Fitting a minibinder to a Rotaria oxidoreductase domain

How does a small protein cover an oily surface with charged and polar groups around its edge? Burying nonpolar side chains is generally favourable, but a polar group taken out of water needs a new partner, and everything has to fit. That is the problem posed by this site on the Gfo/Idh/MocA-like oxidoreductase N-terminal domain-containing protein from Rotaria.

The target sequence is: MAEASKSRVDVLMIGTGEYTTGYVHDKASQSDKSKGVVALTLIDLRRRGKTDRLGMCGTNGKKFANIRKHMQQAIGDAYKDMDLTMDWWPGDDAVDAHAYIQALDTFKPGDACVIFTPDDTHFEIALEAIRRGIHVMITKPAVKTLAEHRQLYEEAKKKNVLVMIEGLYQIYLPNMRRIINDRILHFILF

Our starting minibinder, of 65 residues, is: MTKLERMEKAYEKALEKVKKAKPKEVIEVSLTYKDDNGKTITYTPAPQSKTSVYILFFIAVILER

Predicted complex (target, then binder):
């Protein structure tokens, strides 16, 4: 069963922007982000036997061929033994702002996602993942309001789901650590 | 100390190494800790950034639950 023998994590990347893929509007990023930090890390963890199935979800599938081409150059060609295989949503011919629903539906309780999308989308995406039993790492700011924070906390508690906020944000706000860090966010920040 | 607390100490150690790195310096940062049976567990991703360390810790906590 999953509890007894989990050896690899399946991960959905939600957000196909510069931080995830290194791709910026028809050309490669000019910063250290040009390597697609999120994708690079997760693919490398697969190479090392820690992640397995990887998914990539954006909103405009028409961009994905160019993103994959960039990732081949920045990751596949740059590093030995990097397998870039992953599932993509929406399809390459589609534009769908809610593609993350379809993507999340193919993952299982105990899987994980990382959310690196525009701030105003964090709450709804995180909530949908948590409701499916999927662990969440989310970039700062996590959500916009205390009410949203509380709702994510209560849902994560109910589902026994880990919600981790990018550490620089949590390090900056130590008082929120105890509110978030009950059973739900196990990252203790100072 | 619990396993989670040992992992958190390993994370803090890794973060300090990242903080000391020069811009564009390729460094290896790993999370190394002992599980409840005394076995040493190590996670080492590709070239490191602070975000890489956070992702590594996230995956490690999920795997070690």
């Amino acid at each position: 069963m999953a509890e007894a023998s989990k050896s690899r994590v399946d991960v959905l990347m939600i957000g196909t922007g510069e931080y995830t893929t290194g791709y910026v509007h028809d050309k490669a990023s000019q910063s250290d982000k040009s390597k697609g930090v999120v994708a690079l890390t997760l693919i490398d963890l697969r190479r090392r036997g820690k992640t397995d199935r990887l998914g990539m979800c954006g909103t405009n599938g028409k961009k994905f061929a160019n993103i994959r081409k960039h990732m081949q150059q920045a990751i596949g060609d740059a590093y030995k033994d990097m397998d870039l295989t992953m599932d993509w949503w929406p399809g390459d011919d589609a534009v769908d702002a809610h593609a993350y629903i379809q993507a999340l539906d193919t993952f299982k309780p105990g899987d994980a996602c990382v959310i690196f999308t525009p701030d105003d989308t964090h709450f709804e995406i995180a909530l949908e993942a948590i409701r499916r039993g999927i662990h969440v790492m989310i970039t700062k700011p996590a959500v916009k309001t205390l009410a949203e924070h509380r709702q994510l906390y209560e849902e994560a508690k109910k589902k026994n789901v880990l919600v981790m906020i990018e550490g620089l944000y949590q390090i900056y706000l130590p008082n929120m650590r105890r509110i978030i860090n009950d059973r739900i966010l196990h990252f203790i920040l100072f | 100390m619990t396993k989670l607390e040992r992992m958190e100490k390993a994370y803090e150690k890794a973060l300090e190494k990242v903080k000391k790195a020069k811009p564009k310096e390729v460094i290896e940062v790993s999370l190394t800790y002992k599980d409840d049976n005394g076995k040493t567990i190590t996670y080492t991703p590709a070239p490191q950034s602070k975000t890489s360390v956070y992702i590594l810790f996230f995956i490690a906590v999920i795997l070690e639950r």

Every structure and outcome here is a computed view of the interface, with no laboratory measurement behind it. At the start, the binder's second helix lies against target strands and the target helix bearing T41, while its second strand runs past the target's D44 and R48. Each mutant is made from, and compared with, the best design so far, which we call the template.

Does L to I at position 4 affect binding? This leucine, in the binder's first helix, has no lasting contact with the target. The prediction suggests no real effect, and the template stays. Isoleucine finds no steady partner either, which probably explains the tie, although the binder's E8 now meets the target's M176.

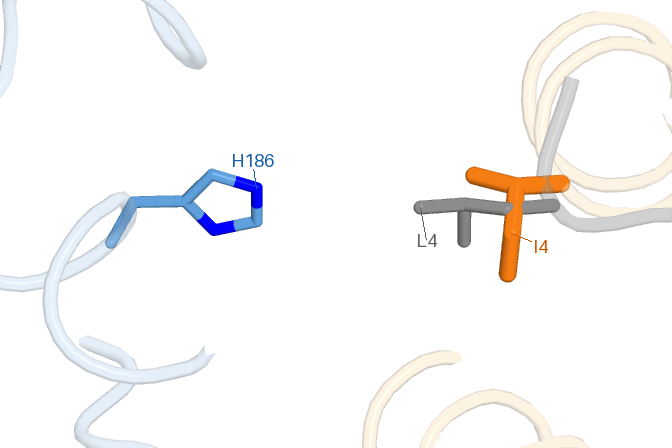
L to I at position 4 near the target's H186, with the old side chain in gray, the new one in orange and target residues in blue. In every panel, a dashed line is a polar contact in that particular model; some don't hold up in repeat predictions, and the text doesn't count them.

What verdict describes the effect of A to L at position 46? This second-strand alanine rests on the target's D44 and hydrogen bonds to it through the backbone. Improvement, the prediction says, and the mutant becomes the template. Leucine loses that bond but touches the target's D44 and Y79, while the binder's P47 moves from Y79 to the target's L40. A branched side chain plausibly covers this surface better than a methyl group.

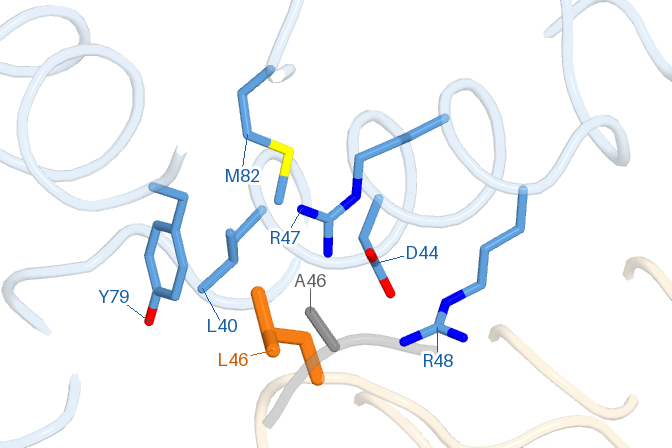
A to L at position 46, with the target's L40, D44 and Y79.

Does I to G at position 62 retain, exceed or fall short of the template's binding? This second-helix isoleucine sits against the target's V9 and H135. The mutant is predicted to fall short. Glycine only grazes V9, so the likely cost is lost nonpolar packing, perhaps with a less stable helix.

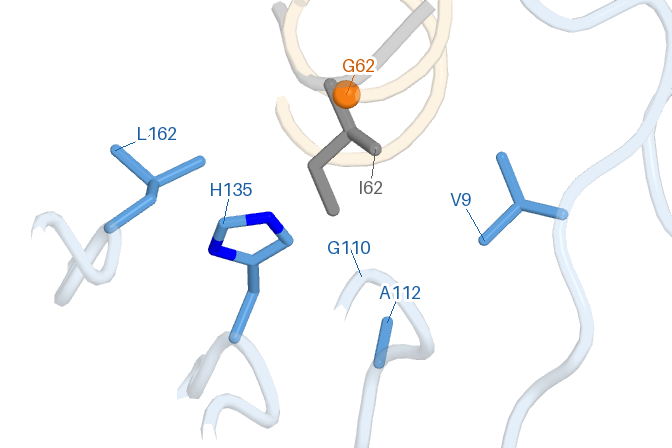
I to G at position 62, with the target's V9 and H135.

Does F to L at position 57, where the second helix meets the target's M164, favour or disfavour binding? It disfavours predicted binding. Leucine still reaches M164, but the binder shifts, and its Q48 replaces its P47 against the target's L40. The broad ring may help set how the helix sits.

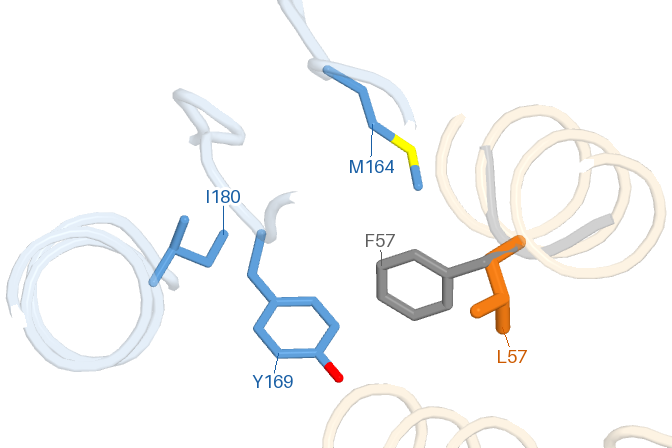
F to L at position 57, with the target's M164, Y169 and I180.

The binder's S52, in the same helix, lies against the target's T41. Does S to W at position 52 make a difference? It seems to: predicted binding weakens greatly. No reliable bound arrangement emerges, so we have no new contacts to read. Presumably tryptophan is too large for the space between the helices.

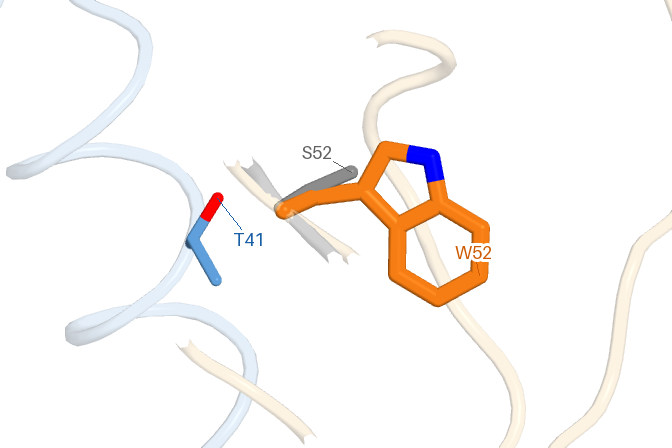
S to W at position 52, with the target's T41.

How would you sum up Y to S at position 54? This second-helix tyrosine touches the target's M137, M164, E166, G167 and Y169. A large predicted improvement, and we have a new template. Serine lies against E166 and hydrogen bonds to the backbone of G167. The binder's Y11 also bonds to that backbone, while its K50 comes near the target's like-charged K140. Perhaps the ring crowds a target loop that suits a small polar group. Touching many residues need not mean fitting well.

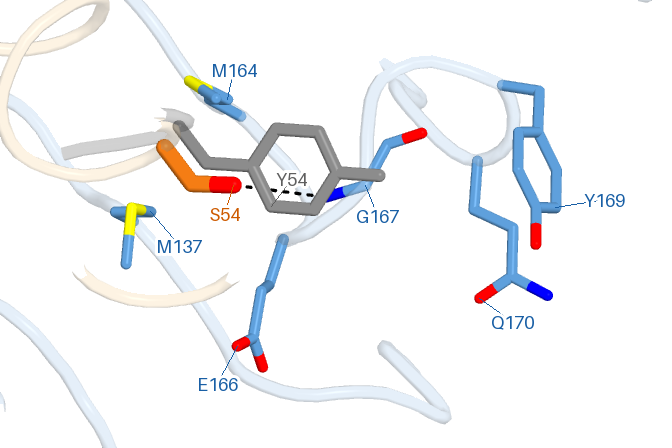
Y to S at position 54, with the target's M137, M164, E166 and G167.

The binder's Y11, in the first helix, now rests on the target's M164 as well as bonding to G167. Does Y to F at position 11 match, beat or trail the template? It matches it in predicted binding, and we keep tyrosine. Phenylalanine gives up the hydrogen bond and lies against the target's M164 and Y169, suggesting that the hydroxyl is dispensable.

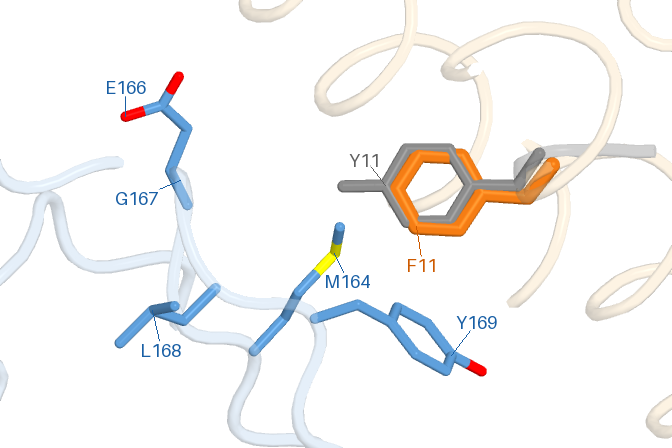
Y to F at position 11, with the target's M164, G167 and Y169.

Does Y to K at position 11, starting from those same tyrosine contacts, help or hinder? It strongly hinders modelled binding. Lysine merely brushes the target's L168, and the binder's L46 loses the target's L40. Taken with the phenylalanine result, this points to the ring's packing as the useful feature, though the added charge may also cost something.

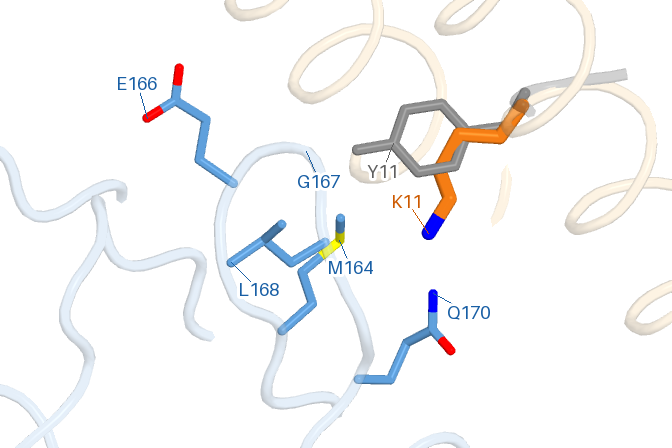
Y to K at position 11, with the target's M164, G167 and L168.

Return to the binder's phenylalanine on the target's M164. Does F to D at position 57 alter binding? Apparently so: it is predicted to be far weaker. Aspartate forms a salt bridge with the target's R177, but the binder moves, its Y11 loses the target's M164 and G167, and its Y43 leaves the target's K50. An ion pair seems poor compensation for that disruption.

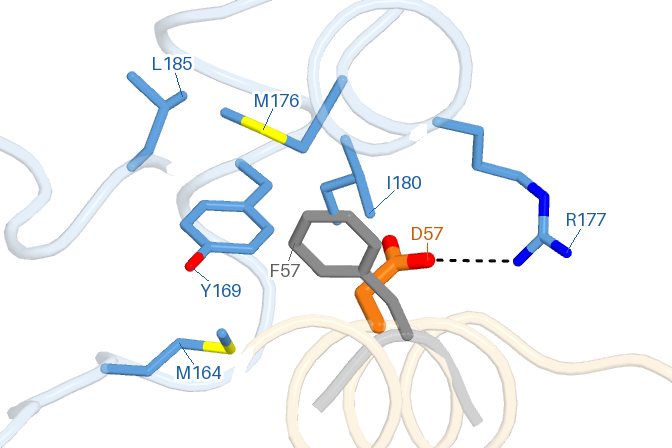
F to D at position 57, with the target's M164 and R177.

What is the consequence of T to S at position 51? This threonine in the binder's second helix touches the target's V37 and F116 and hydrogen bonds to E166. None, to judge by the prediction, so threonine stays. Serine keeps the bond to E166 and also bonds to the target's Y19. The hydroxyl common to both side chains may matter more than threonine's methyl group.

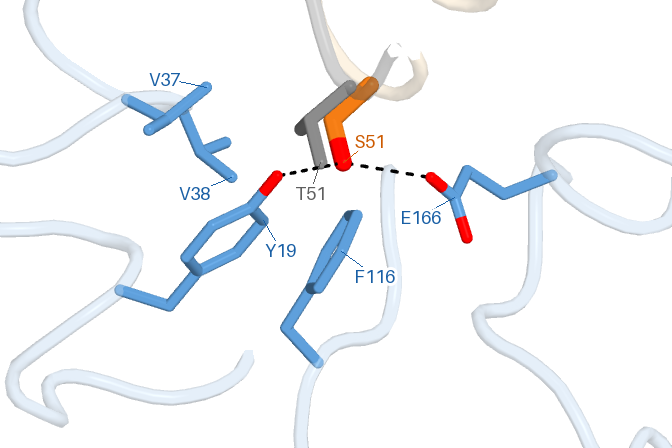
T to S at position 51, with the target's Y19, V37, F116 and E166.

The binder's F58 reaches from the second helix to the target's A112, V114, H135, V136, M137, L162 and M164. Does F to L at position 58 retain, exceed or fall short of the template's binding? It is predicted to retain it, and the template is unchanged. Leucine makes only light contact with A112, V114, M137 and M164, while the binder's K19 gains a bond to the target's G167 backbone. The contacts do not readily explain why thinner packing costs so little.

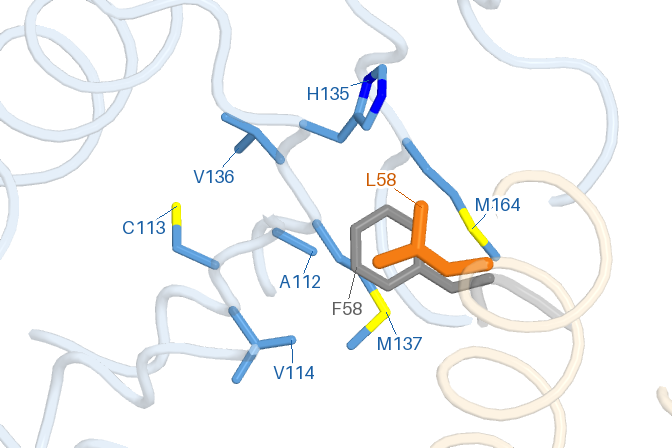
F to L at position 58, with the target's A112, V114, M137 and M164.

Is F to R at position 57, again replacing the ring on the target's M164, favourable or unfavourable? Very unfavourable, as computed. Arginine stretches across the target's M164, Y169, I180 and I184, yet the binder shifts and its Y11 loses M164. Leucine, aspartate and arginine all displace the binder, so phenylalanine's shape probably matters along with its oiliness.

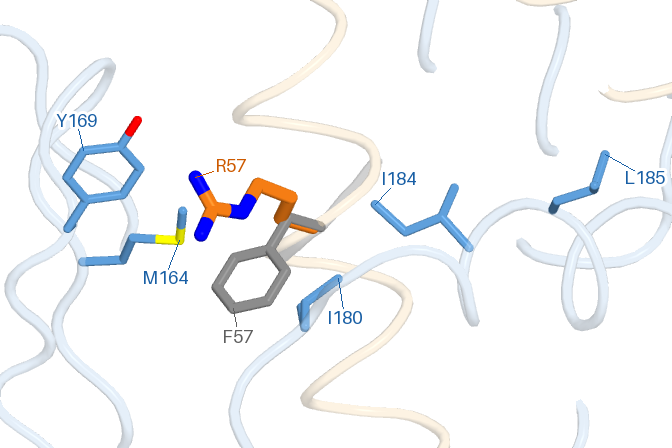
F to R at position 57, with the target's M164, Y169, I180 and I184.

Does P to T at position 45 affect binding? This second-strand proline just skims the target's R48. It seems to: predicted binding improves, and the mutation joins the template. Threonine lies against the target's T41 and L45 and hydrogen bonds to D44. The binder's L46 gains backbone bonds to the target's T41 and D44, and its E28 forms a salt bridge with R48, although its Y11 and S54 lose their bonds to the target's G167. Removing proline's constraint may let the strand settle along the target helix.

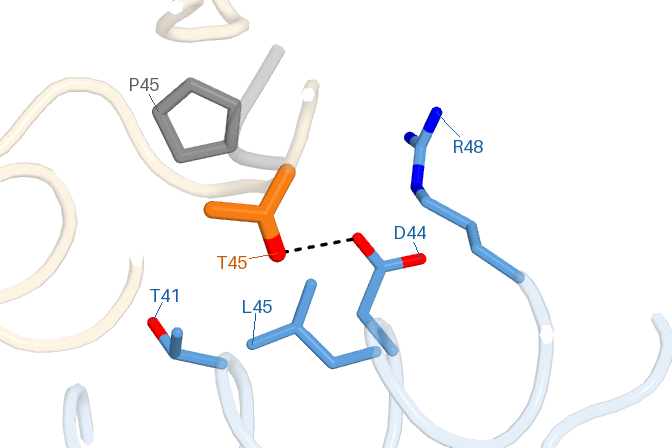
P to T at position 45, with the target's T41, D44, L45 and R48.

Besides making those backbone bonds, the binder's L46 touches the target's L40, D44 and Y79. Which word fits L to V at position 46? Neutral, by the prediction, so leucine remains. Valine loses Y79 but keeps the rest, suggesting that a shorter branched side chain covers enough.

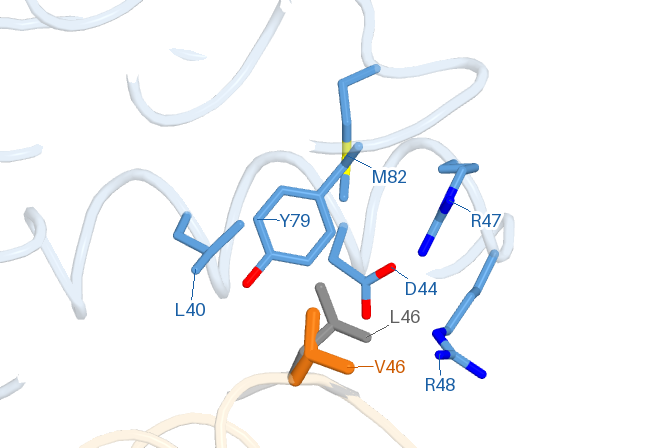
L to V at position 46, with the target's L40, D44 and Y79.

Does L to F at position 4, where the first-helix leucine still lacks a steady target partner, land above, below or level with the template? About level in predicted binding, and it is not carried forward. Phenylalanine reaches the target's R183, and the binder's Y11 meets the target's Y169, but these peripheral contacts appear to add little.

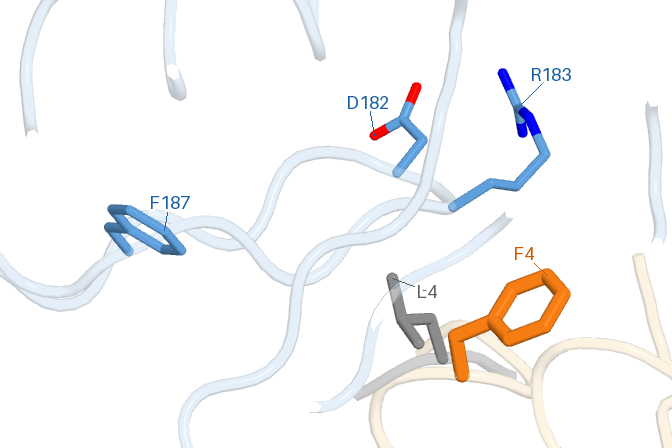
L to F at position 4, with the target's D182, R183 and F187.

Does L to P at position 46 favour or disfavour binding? Recall that leucine covers the target's L40, D44 and Y79, with backbone bonds to T41 and D44. The mutation heavily disfavours predicted binding. Proline touches only D44, the backbone bonds vanish, and the binder's T45 loses the target's T41 and L45. Proline has no amide hydrogen and restricts the backbone, which likely spoils the strand's fit.

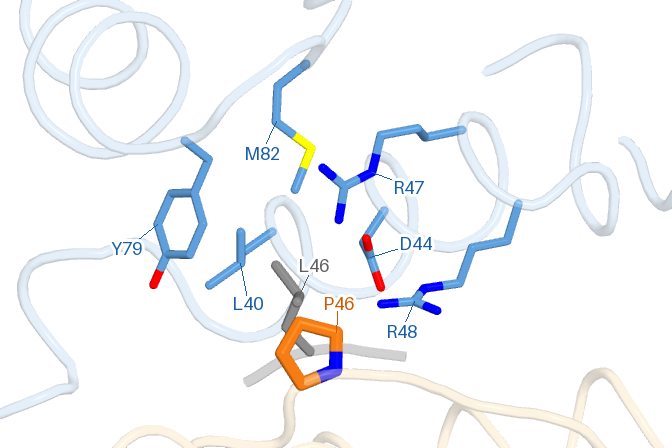
L to P at position 46, with the target's L40, D44 and Y79.

Next along the binder's strand, a proline rests on the target's V37 and L40. Does P to V at position 47 change binding? It appears to: modelled binding improves, and this becomes the template. Valine itself hardly reaches the target's T41, but the binder's K24, V26 and Q48 gain contact with the target's D32, L40 and K35, respectively. Meanwhile its Y11 and S54 leave the target's M164 and M137. The benefit is probably indirect, coming from a rearrangement of the neighbouring loops.

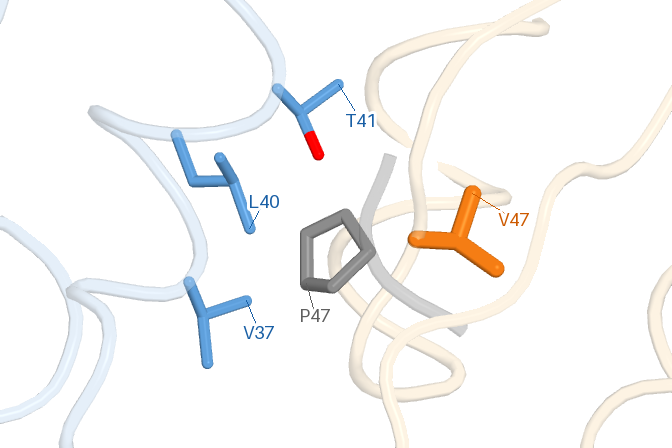
P to V at position 47, with the target's V37, L40 and T41.

That mutant is the best of the series, with a confidently modelled interface and predicted binding far better than the start's. It carries P to T at position 45, A to L at position 46, P to V at position 47 and Y to S at position 54.

Its sequence is: MTKLERMEKAYEKALEKVKKAKPKEVIEVSLTYKDDNGKTITYTTLVQSKTSVSILFFIAVILER

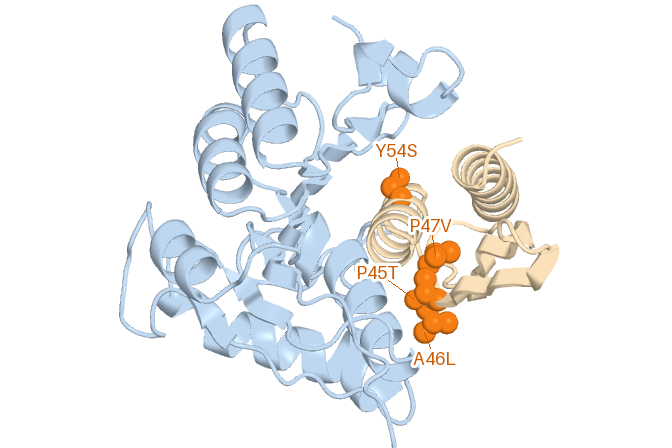
The whole final complex, with the target in pale blue, the binder in pale orange and side chains that differ from the start as orange spheres.

So what does this target want from a binder? The predictions favour a helix with a nonpolar face, including phenylalanine at 57 on the target's M164 and isoleucine at 62 on its V9 and H135. The binder's F58 spreads over the target's strands, though leucine is tolerated there. Its I55, I59, V61 and L63 complete the face but are not varied here. Nearby, the predictions favour small polar side chains: threonine or serine at 51 to bond with the target's E166, and serine at 52 and 54.

Along the binder's strand, they favour threonine at 45, leucine or valine at 46 and valine at 47, with the backbone free to bond to the target's T41 and D44. At binder position 11, tyrosine or phenylalanine fares better than lysine, while position 4 seems indifferent among the nonpolar residues tried. The predictions argue against proline at 45 to 47, bulky rings at 52 and 54, glycine at 62, and trading the ring at 57 for leucine or a charge, even when the replacement makes new contacts of its own.